# Reshaping a minibinder against a Cerasicoccus response regulator

The binder covers one face of a helix, together with a neighbouring loop, on a response regulator from Cerasicoccus. This surface mixes polar and charged side chains with exposed hydrophobic ones, and the 73-residue minibinder lays its first two helices against it.

Target sequence: MQKILVIEPDKASRRTLQNLLSFMGYDEVAAADCQEALEIAAEQRVDIMLVNSSIPANECQNMRQLLFDAGIEVRIVAYAGSASAAKISQHVDDFLESPFIASALNQKIRLAV

Starting binder sequence: SAERMQKFLKNSLKILKENPGSSEEFKELMKKPLRLGFKLFLEENPADSEEMKKIRKEIKKELEDLLKAVDDN

Structure prediction before any mutation:
């Protein structure tokens, strides 16, 4: 069972994505920002981070560097909900235009093997 | 399974109740996963028996009621 960490600042959106991922059969955990995500990834295995594109690109870049320095392997997939976020795409492994299309979400998660 | 779908709908209703007066952006965020979940439920549970046909219809009504509740929020 793959473990997915959702980084989503909006509490209602975060819980909605958690509910969907759980329904799809994924083990899931969530964070409001990259700092909380780093704390989680240091304490438990996380296979994939799904990051809201609204997260500032420099924050995502800093998180990626800290994960790399700690030897923590995790695939980072940014998603767009309501706005394009081209800058964050430079600092993630992949991009998902909508987390609400099952085939697209499963494709990006399976690529993290 | 019907149990996973019913839990999914129940959790979705809980999230909705905790976020009254929601924006149109949030309403779409709620509705898209619900429609997707129902589509996946139907694919996993084909209508190959009268019991399953009844269960599928019951889940559909629960979904429709929840989608209306989202729109009315």
């Amino acid at each position: 069972m793959q473990k997915i960490l959702v980084i989503e600042p909006d509490k209602a959106s975060r819980r909605t994505l958690q509910n969907l991922l759980s329904f799809m059969g994924y083990d899931e955990v969530a964070a409001a920002d990259c700092q909380e995500a780093l704390e989680i990834a240091a304490e438990q295995r996380v296979d994939i981070m799904l990051v809201n594109s609204s997260i500032p690109a420099n924050e995502c870049q800093n998180m990626r560097q800290l994960l790399f320095d700690a030897g923590i392997e995790v695939r980072i997939v940014a998603y767009a909900g309501s706005a394009s976020a081209a800058k964050i795409s430079q600092h993630v492994d992949d991009f998902l235009e909508s987390p609400f299309i099952a085939s697209a979400l499963n494709q990006k998660i399976r690529l993290a093997v | 399974s019907a149990e996973r779908m019913q839990k999914f709908l129940k959790n979705s209703l809980k999230i909705l109740k905790e976020n009254p007066g929601s924006s149109e952006e949030f309403k779409e965020l709620m509705k898209k996963p619900l429609r997707l979940g129902f589509k996946l439920f139907l694919e996993e549970n084909p209508a190959d028996s009268e019991e399953m046909k009844k269960i599928r219809k019951e889940i559909k009504k629960e979904l429709e009621d929840l989608l209306k509740a989202v729109d009315d929020n």

All structures and outcomes here are computed, so experiments might tell a different story. Each round makes substitutions in the parent sequence, meaning the best design up to that point.

## Round 1

What happens with F26Q+K32Y in the binder's second helix?

Result: The modelled interface holds about level, and the parent sequence stays. Binder position 26 trades packing on target Ala12 for a hydrogen bond to target Asp10, while Tyr32 keeps the contact with target Phe100 and adds Ile101. Other contacts form, but binder Leu40 loses target Phe23, so gains and losses may cancel.

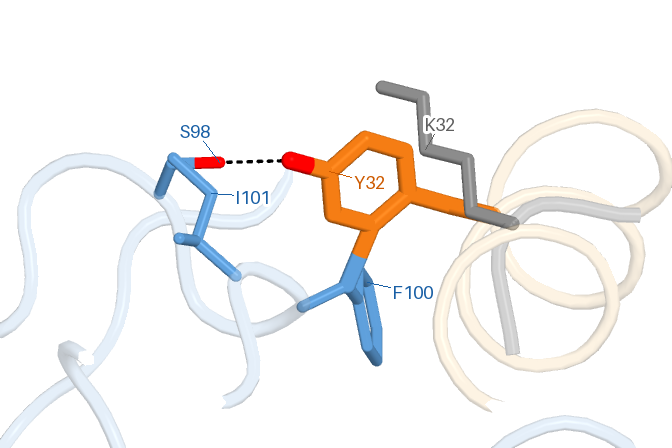
K32Y beside target Ser98, Phe100 and Ile101, with the old side chain gray, the new one orange and target residues blue. Here and below, any dashes link polar atoms that lie close in one sampled model; the description keeps to bonds found in a majority of the models.

## Round 2

How does R4K in the first helix fare?

Result: The modelled interface improves, and R4K is carried forward. Like the arginine, binder Lys4 hydrogen-bonds to the backbone of target Phe23, but it also packs against that residue. Lysine's flexible carbon chain may let it make both contacts at once.

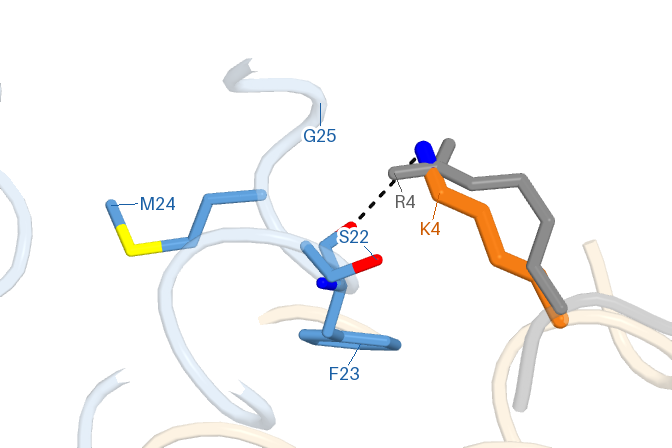
R4K with target Ser22, Phe23, Met24 and Gly25.

## Round 3

What follows from K4F+L29T, one substitution in each contacting helix?

Result: The modelled interface deteriorates sharply, and the binder cannot be placed reliably. Phenylalanine cannot supply Lys4's hydrogen bond to target Phe23, and threonine offers less hydrophobic surface where Leu29 met target Ser13, Thr16 and Phe100. Either could be responsible.

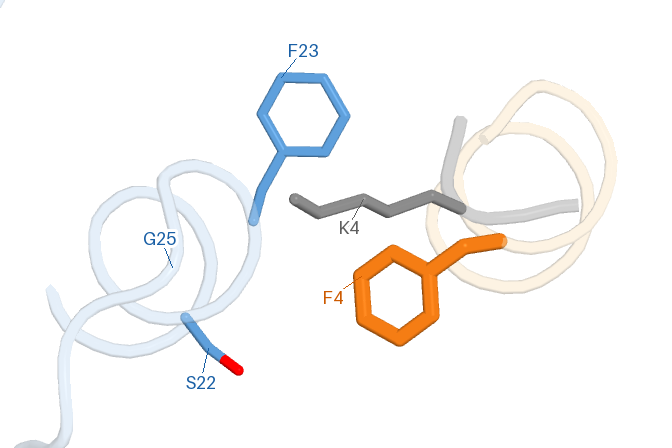
K4F, laid onto the earlier design's pose, near target Ser22, Phe23 and Gly25.

## Round 4

What does L29I+K32P do in the second helix?

Result: The modelled interface deteriorates, leaving the binding position uncertain. Both original residues rested on target Phe100. Proline tends to disrupt helices and isoleucine branches close to the backbone, so either might disturb that packing.

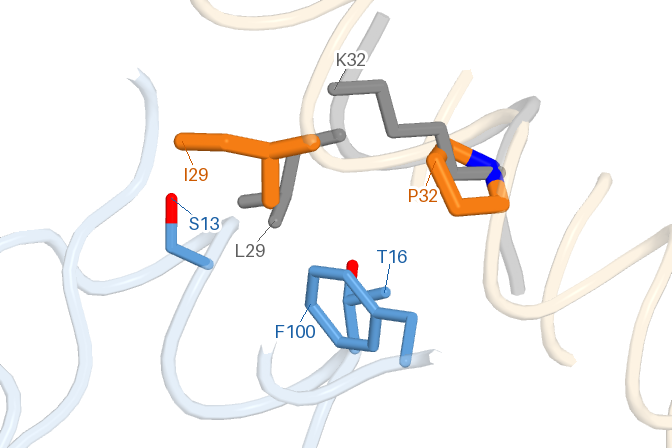
L29I+K32P with target Ser13, Thr16 and Phe100.

## Round 5

How does the design respond to E18R+K32R?

Result: The pair makes the modelled interface deteriorate. Binder Glu18, in the first helix, formed a salt bridge with target Arg15, whereas Arg18 finds no lasting partner. Binder Arg32 still lies against target Phe100, making the charge reversal the likelier cause, though it is not tested alone.

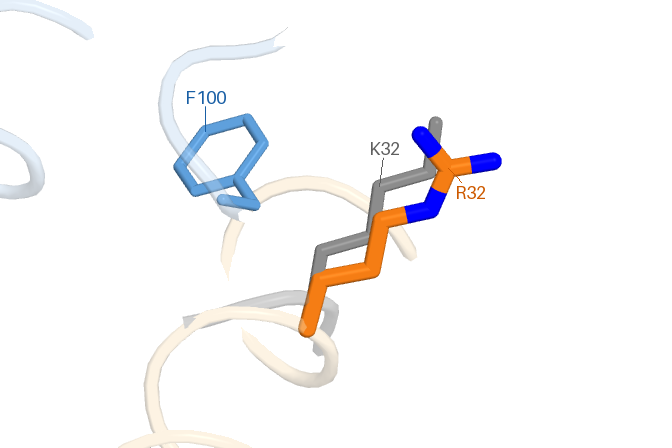
K32R beside target Phe100.

## Round 6

What is the effect of E28R in the second helix?

Result: The modelled interface deteriorates. Neither glutamate nor arginine at this binder position touches the target consistently, so the contacts do not explain the outcome.

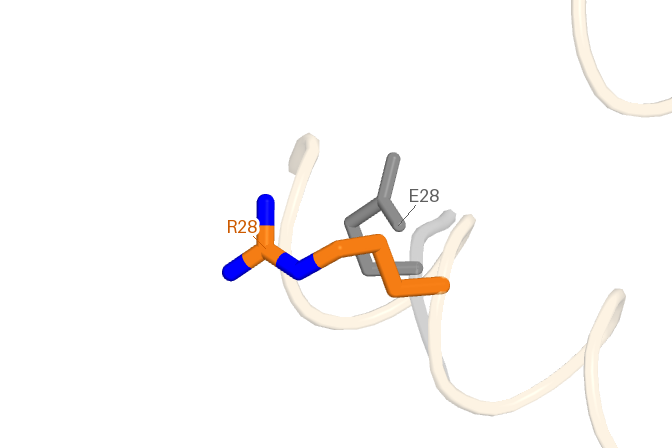
E28R, with no target residue close enough to draw.

## Round 7

What happens with E18I alone?

Result: Here the modelled interface deteriorates, and no dependable binding arrangement emerges. Isoleucine cannot form the salt bridge that binder Glu18 made with target Arg15. Together with round 5, this suggests that a negative charge is useful here.

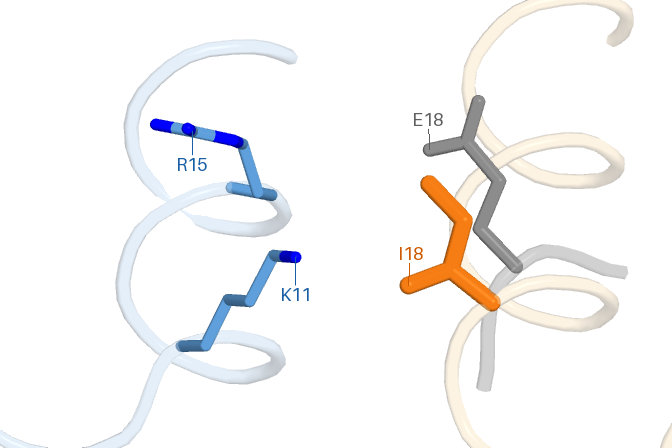
E18I near target Lys11 and Arg15.

## Round 8

How does E18D+N19T fare, where the first helix runs into a loop?

Result: The modelled interface improves, and both substitutions join the parent sequence. Binder Asp18 keeps the salt bridge to target Arg15 and now packs against it too. Binder Thr19, like the asparagine before it, only grazes target Ala12. The shorter acid may fit more snugly, but the two effects are not separated.

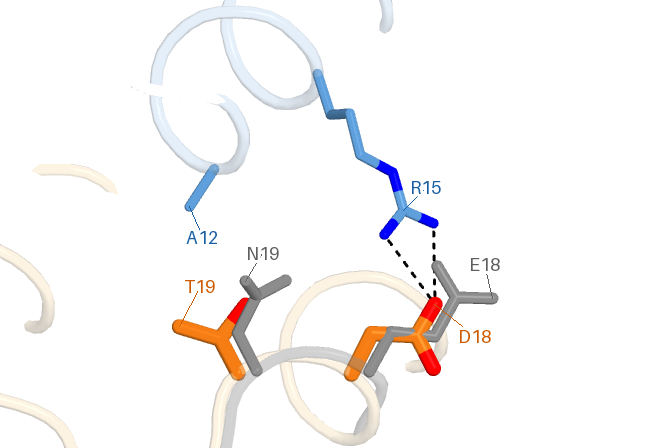
E18D+N19T with target Ala12 and Arg15.

## Round 9

What comes of L29F+K32Q in the second helix?

Result: This pair improves the modelled interface and is carried forward. Binder Phe29 retains leucine's contacts with target Ser13, Thr16 and Phe100 and also reaches Leu17. Binder Gln32 stays on target Phe100, while binder Leu40 loses target Ala102. The larger ring plausibly fills more of the space between the target's helix and loop.

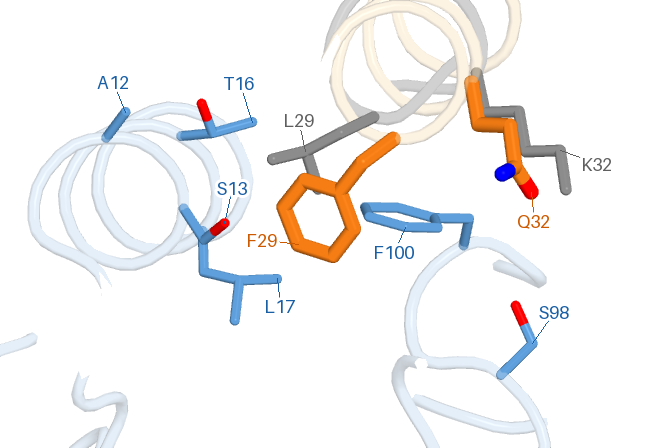
L29F+K32Q among target residues including Ser13, Thr16, Leu17 and Phe100.

## Round 10

What if F29L restores leucine while binder Gln32 remains?

Result: The modelled interface deteriorates greatly, so Phe29 stays. Binder Leu29 touches target Ser13 and Phe100 but misses Thr16 and Leu17. This single substitution shows that phenylalanine matters in this background, probably through its greater reach.

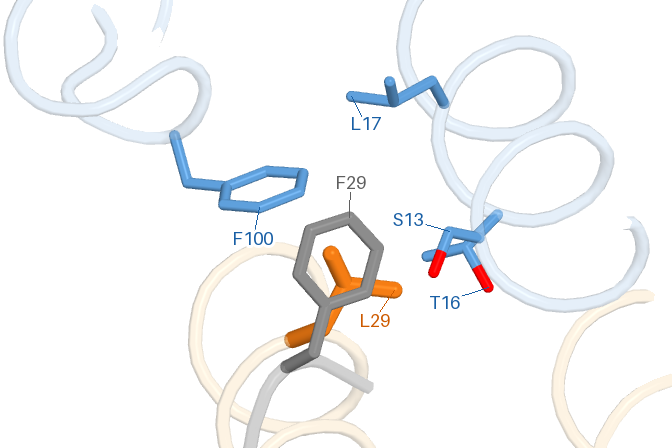
F29L with target Ser13, Thr16, Leu17 and Phe100.

## Round 11

What does D48S do in a binder loop?

Result: The modelled interface is essentially unchanged, and the parent sequence keeps Asp48. Neither side chain has a persistent target contact, which fits the neutral outcome.

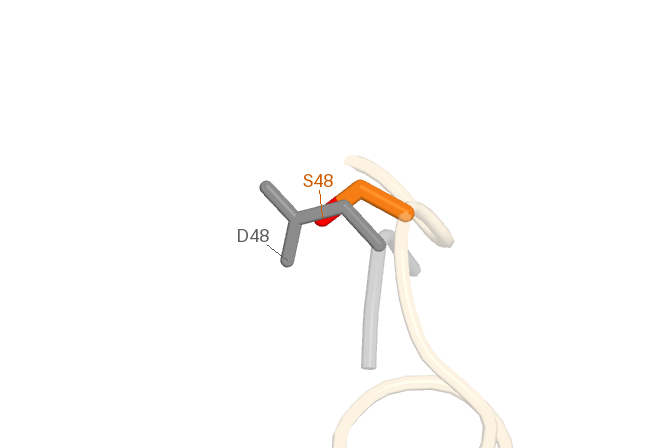
D48S, with no target residue within drawing range.

## Round 12

How does L36Q+L40I play out farther along the second helix?

Result: A large deterioration of the modelled interface follows. Binder Leu36 packed against target Leu20, Phe100 and Ala102, whereas Gln36 merely brushes Ile101 and Ala102. Binder Ile40 loses leucine's contact with target Phe23. A polar amide and altered branching may both suit this hydrophobic patch poorly.

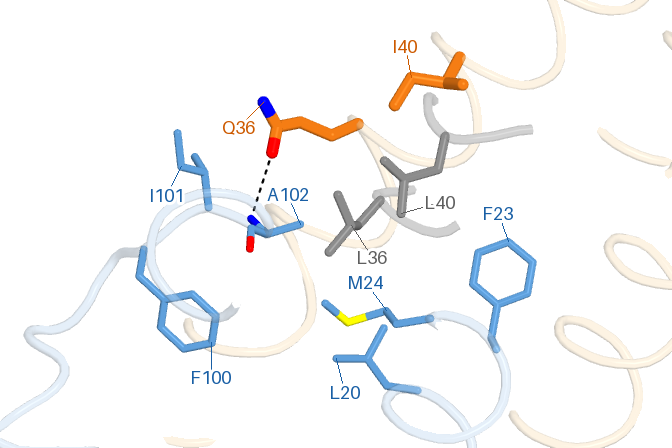
L36Q+L40I with target Leu20, Phe23, Met24, Phe100, Ile101 and Ala102.

## Round 13

What follows from M5V+N11L in the first helix?

Result: The modelled interface deteriorates. Binder Val5 still touches target Phe23, while Leu11 replaces a hydrogen bond to target Asn19 with packing. The lost polar pairing may be the cost, although the smaller valine could contribute.

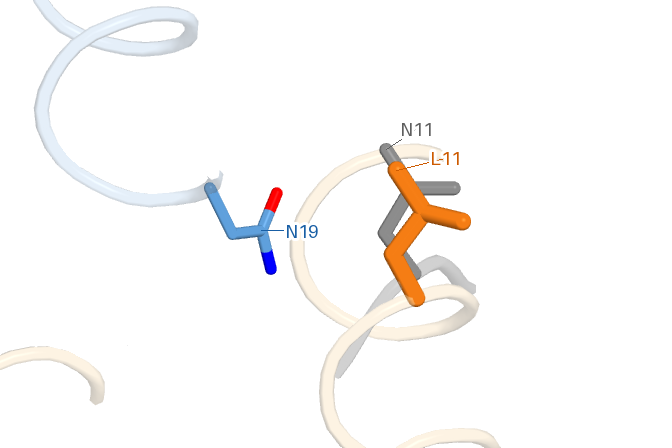
N11L beside target Asn19.

## Round 14

How does E28R fare in the current parent sequence?

Result: As in round 6, the modelled interface deteriorates. Binder position 28 again has no stable target contact before or after, leaving the cause unexplained.

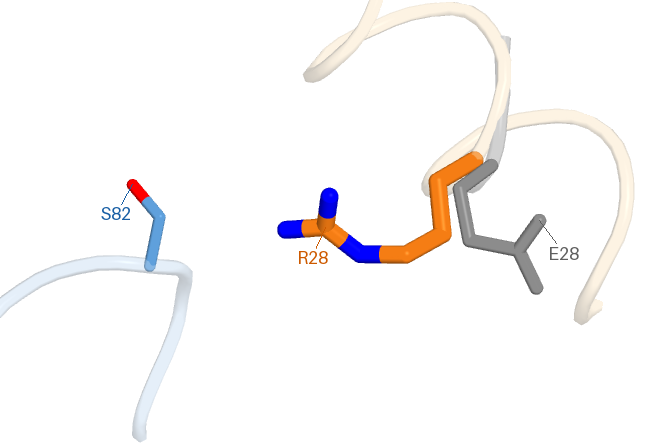
E28R with target Ser82.

## Round 15

What is the effect of I15Q+L36I, spanning both contacting helices?

Result: The modelled interface deteriorates severely, with no trustworthy placement of the binder. Binder Ile15 lay against target Arg15, and Leu36 against target Leu20, Phe100 and Ala102. Added polarity at one site or altered shape at the other could spoil the packing.

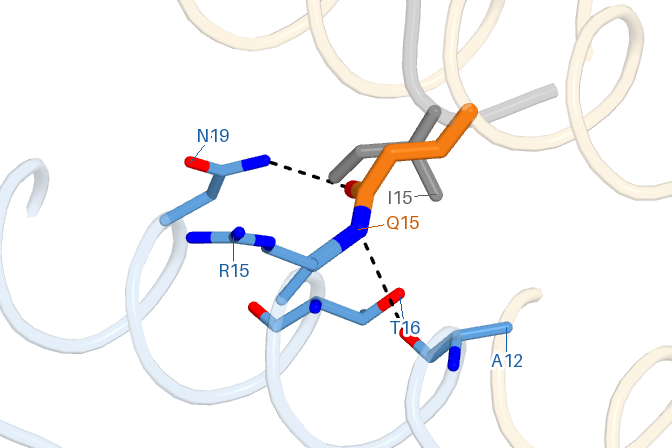
I15Q near target Ala12, Arg15, Thr16 and Asn19.

## Round 16

What happens with P33A inside the second helix?

Result: The modelled interface improves, and Ala33 enters the parent sequence. Proline touched target Thr16, Leu20 and Phe100, while alanine keeps only Phe100, so these contacts do not account for the gain. Alanine restores a backbone hydrogen-bond donor and may give a more regular helix.

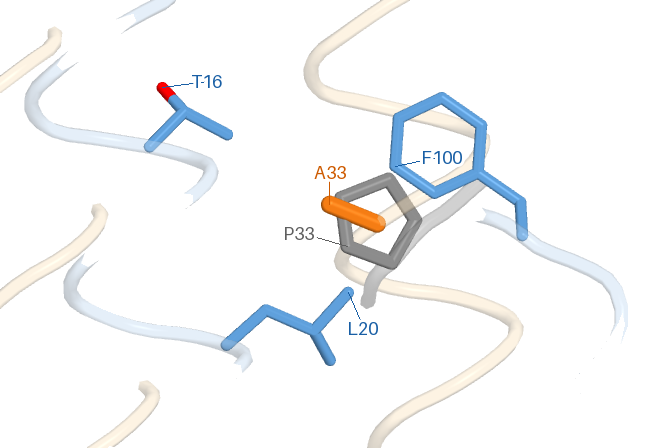
P33A with target Thr16, Leu20 and Phe100.

## Round 17

How does the design respond to F8N+L40A, one substitution in each contacting helix?

Result: The modelled interface deteriorates steeply, and the binder's position becomes uncertain. Binder Phe8 covered target Asn19, Leu20 and Phe23, while Leu40 met target Phe23 and Met24. Both replacements remove hydrophobic bulk, a likely cause, though their shares are unknown.

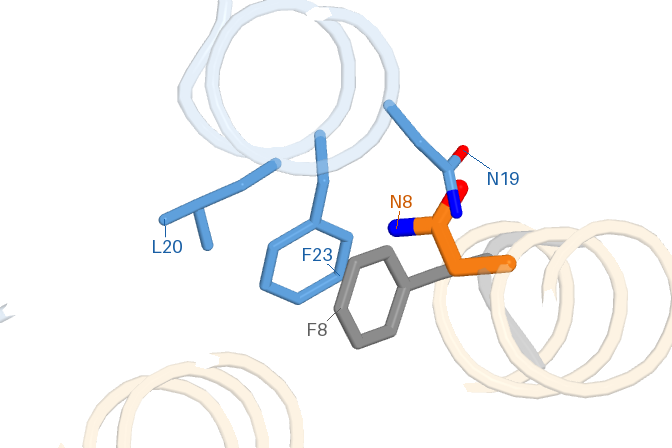
F8N, laid onto the earlier design's pose, with target Asn19, Leu20 and Phe23.

## The resulting design

The best design comes from round 16 and carries R4K+E18D+N19T+L29F+K32Q+P33A. Its modelled interface is confidently predicted and greatly improved over the start.

Final binder sequence: SAEKMQKFLKNSLKILKDTPGSSEEFKEFMKQALRLGFKLFLEENPADSEEMKKIRKEIKKELEDLLKAVDDN

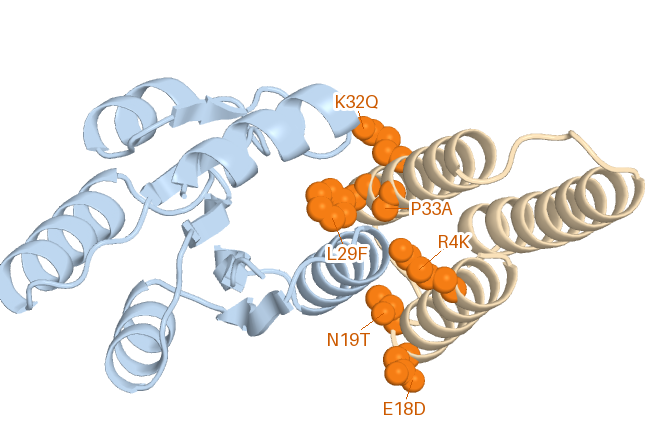
The final complex, with the target pale blue, the binder pale orange and side chains that differ from the start as orange spheres.

## What this target wants

The predictions favor hydrophobic coverage of target Leu17, Leu20, Phe23 and Phe100. Binder Phe29 has the clearest support. Binder Phe8, Leu36 and Leu40 also appear to carry this patch, though they are changed only in paired substitutions. Nearby, binder position 33 does better with alanine than proline, while the preference at 32 remains unresolved.

Around that patch, the predictions favor lysine at binder position 4, meeting target Phe23, and an acid at 18, facing target Arg15. The best design also keeps binder Ile15 against target Arg15, and hydrogen bonds from binder Asn11 and Ser12 to target Asn19.

The predictions argue against shrinking the hydrophobic contact residues or making them polar, placing proline in the contacting stretch of the second helix, removing the acid at binder position 18, or putting arginine at 28.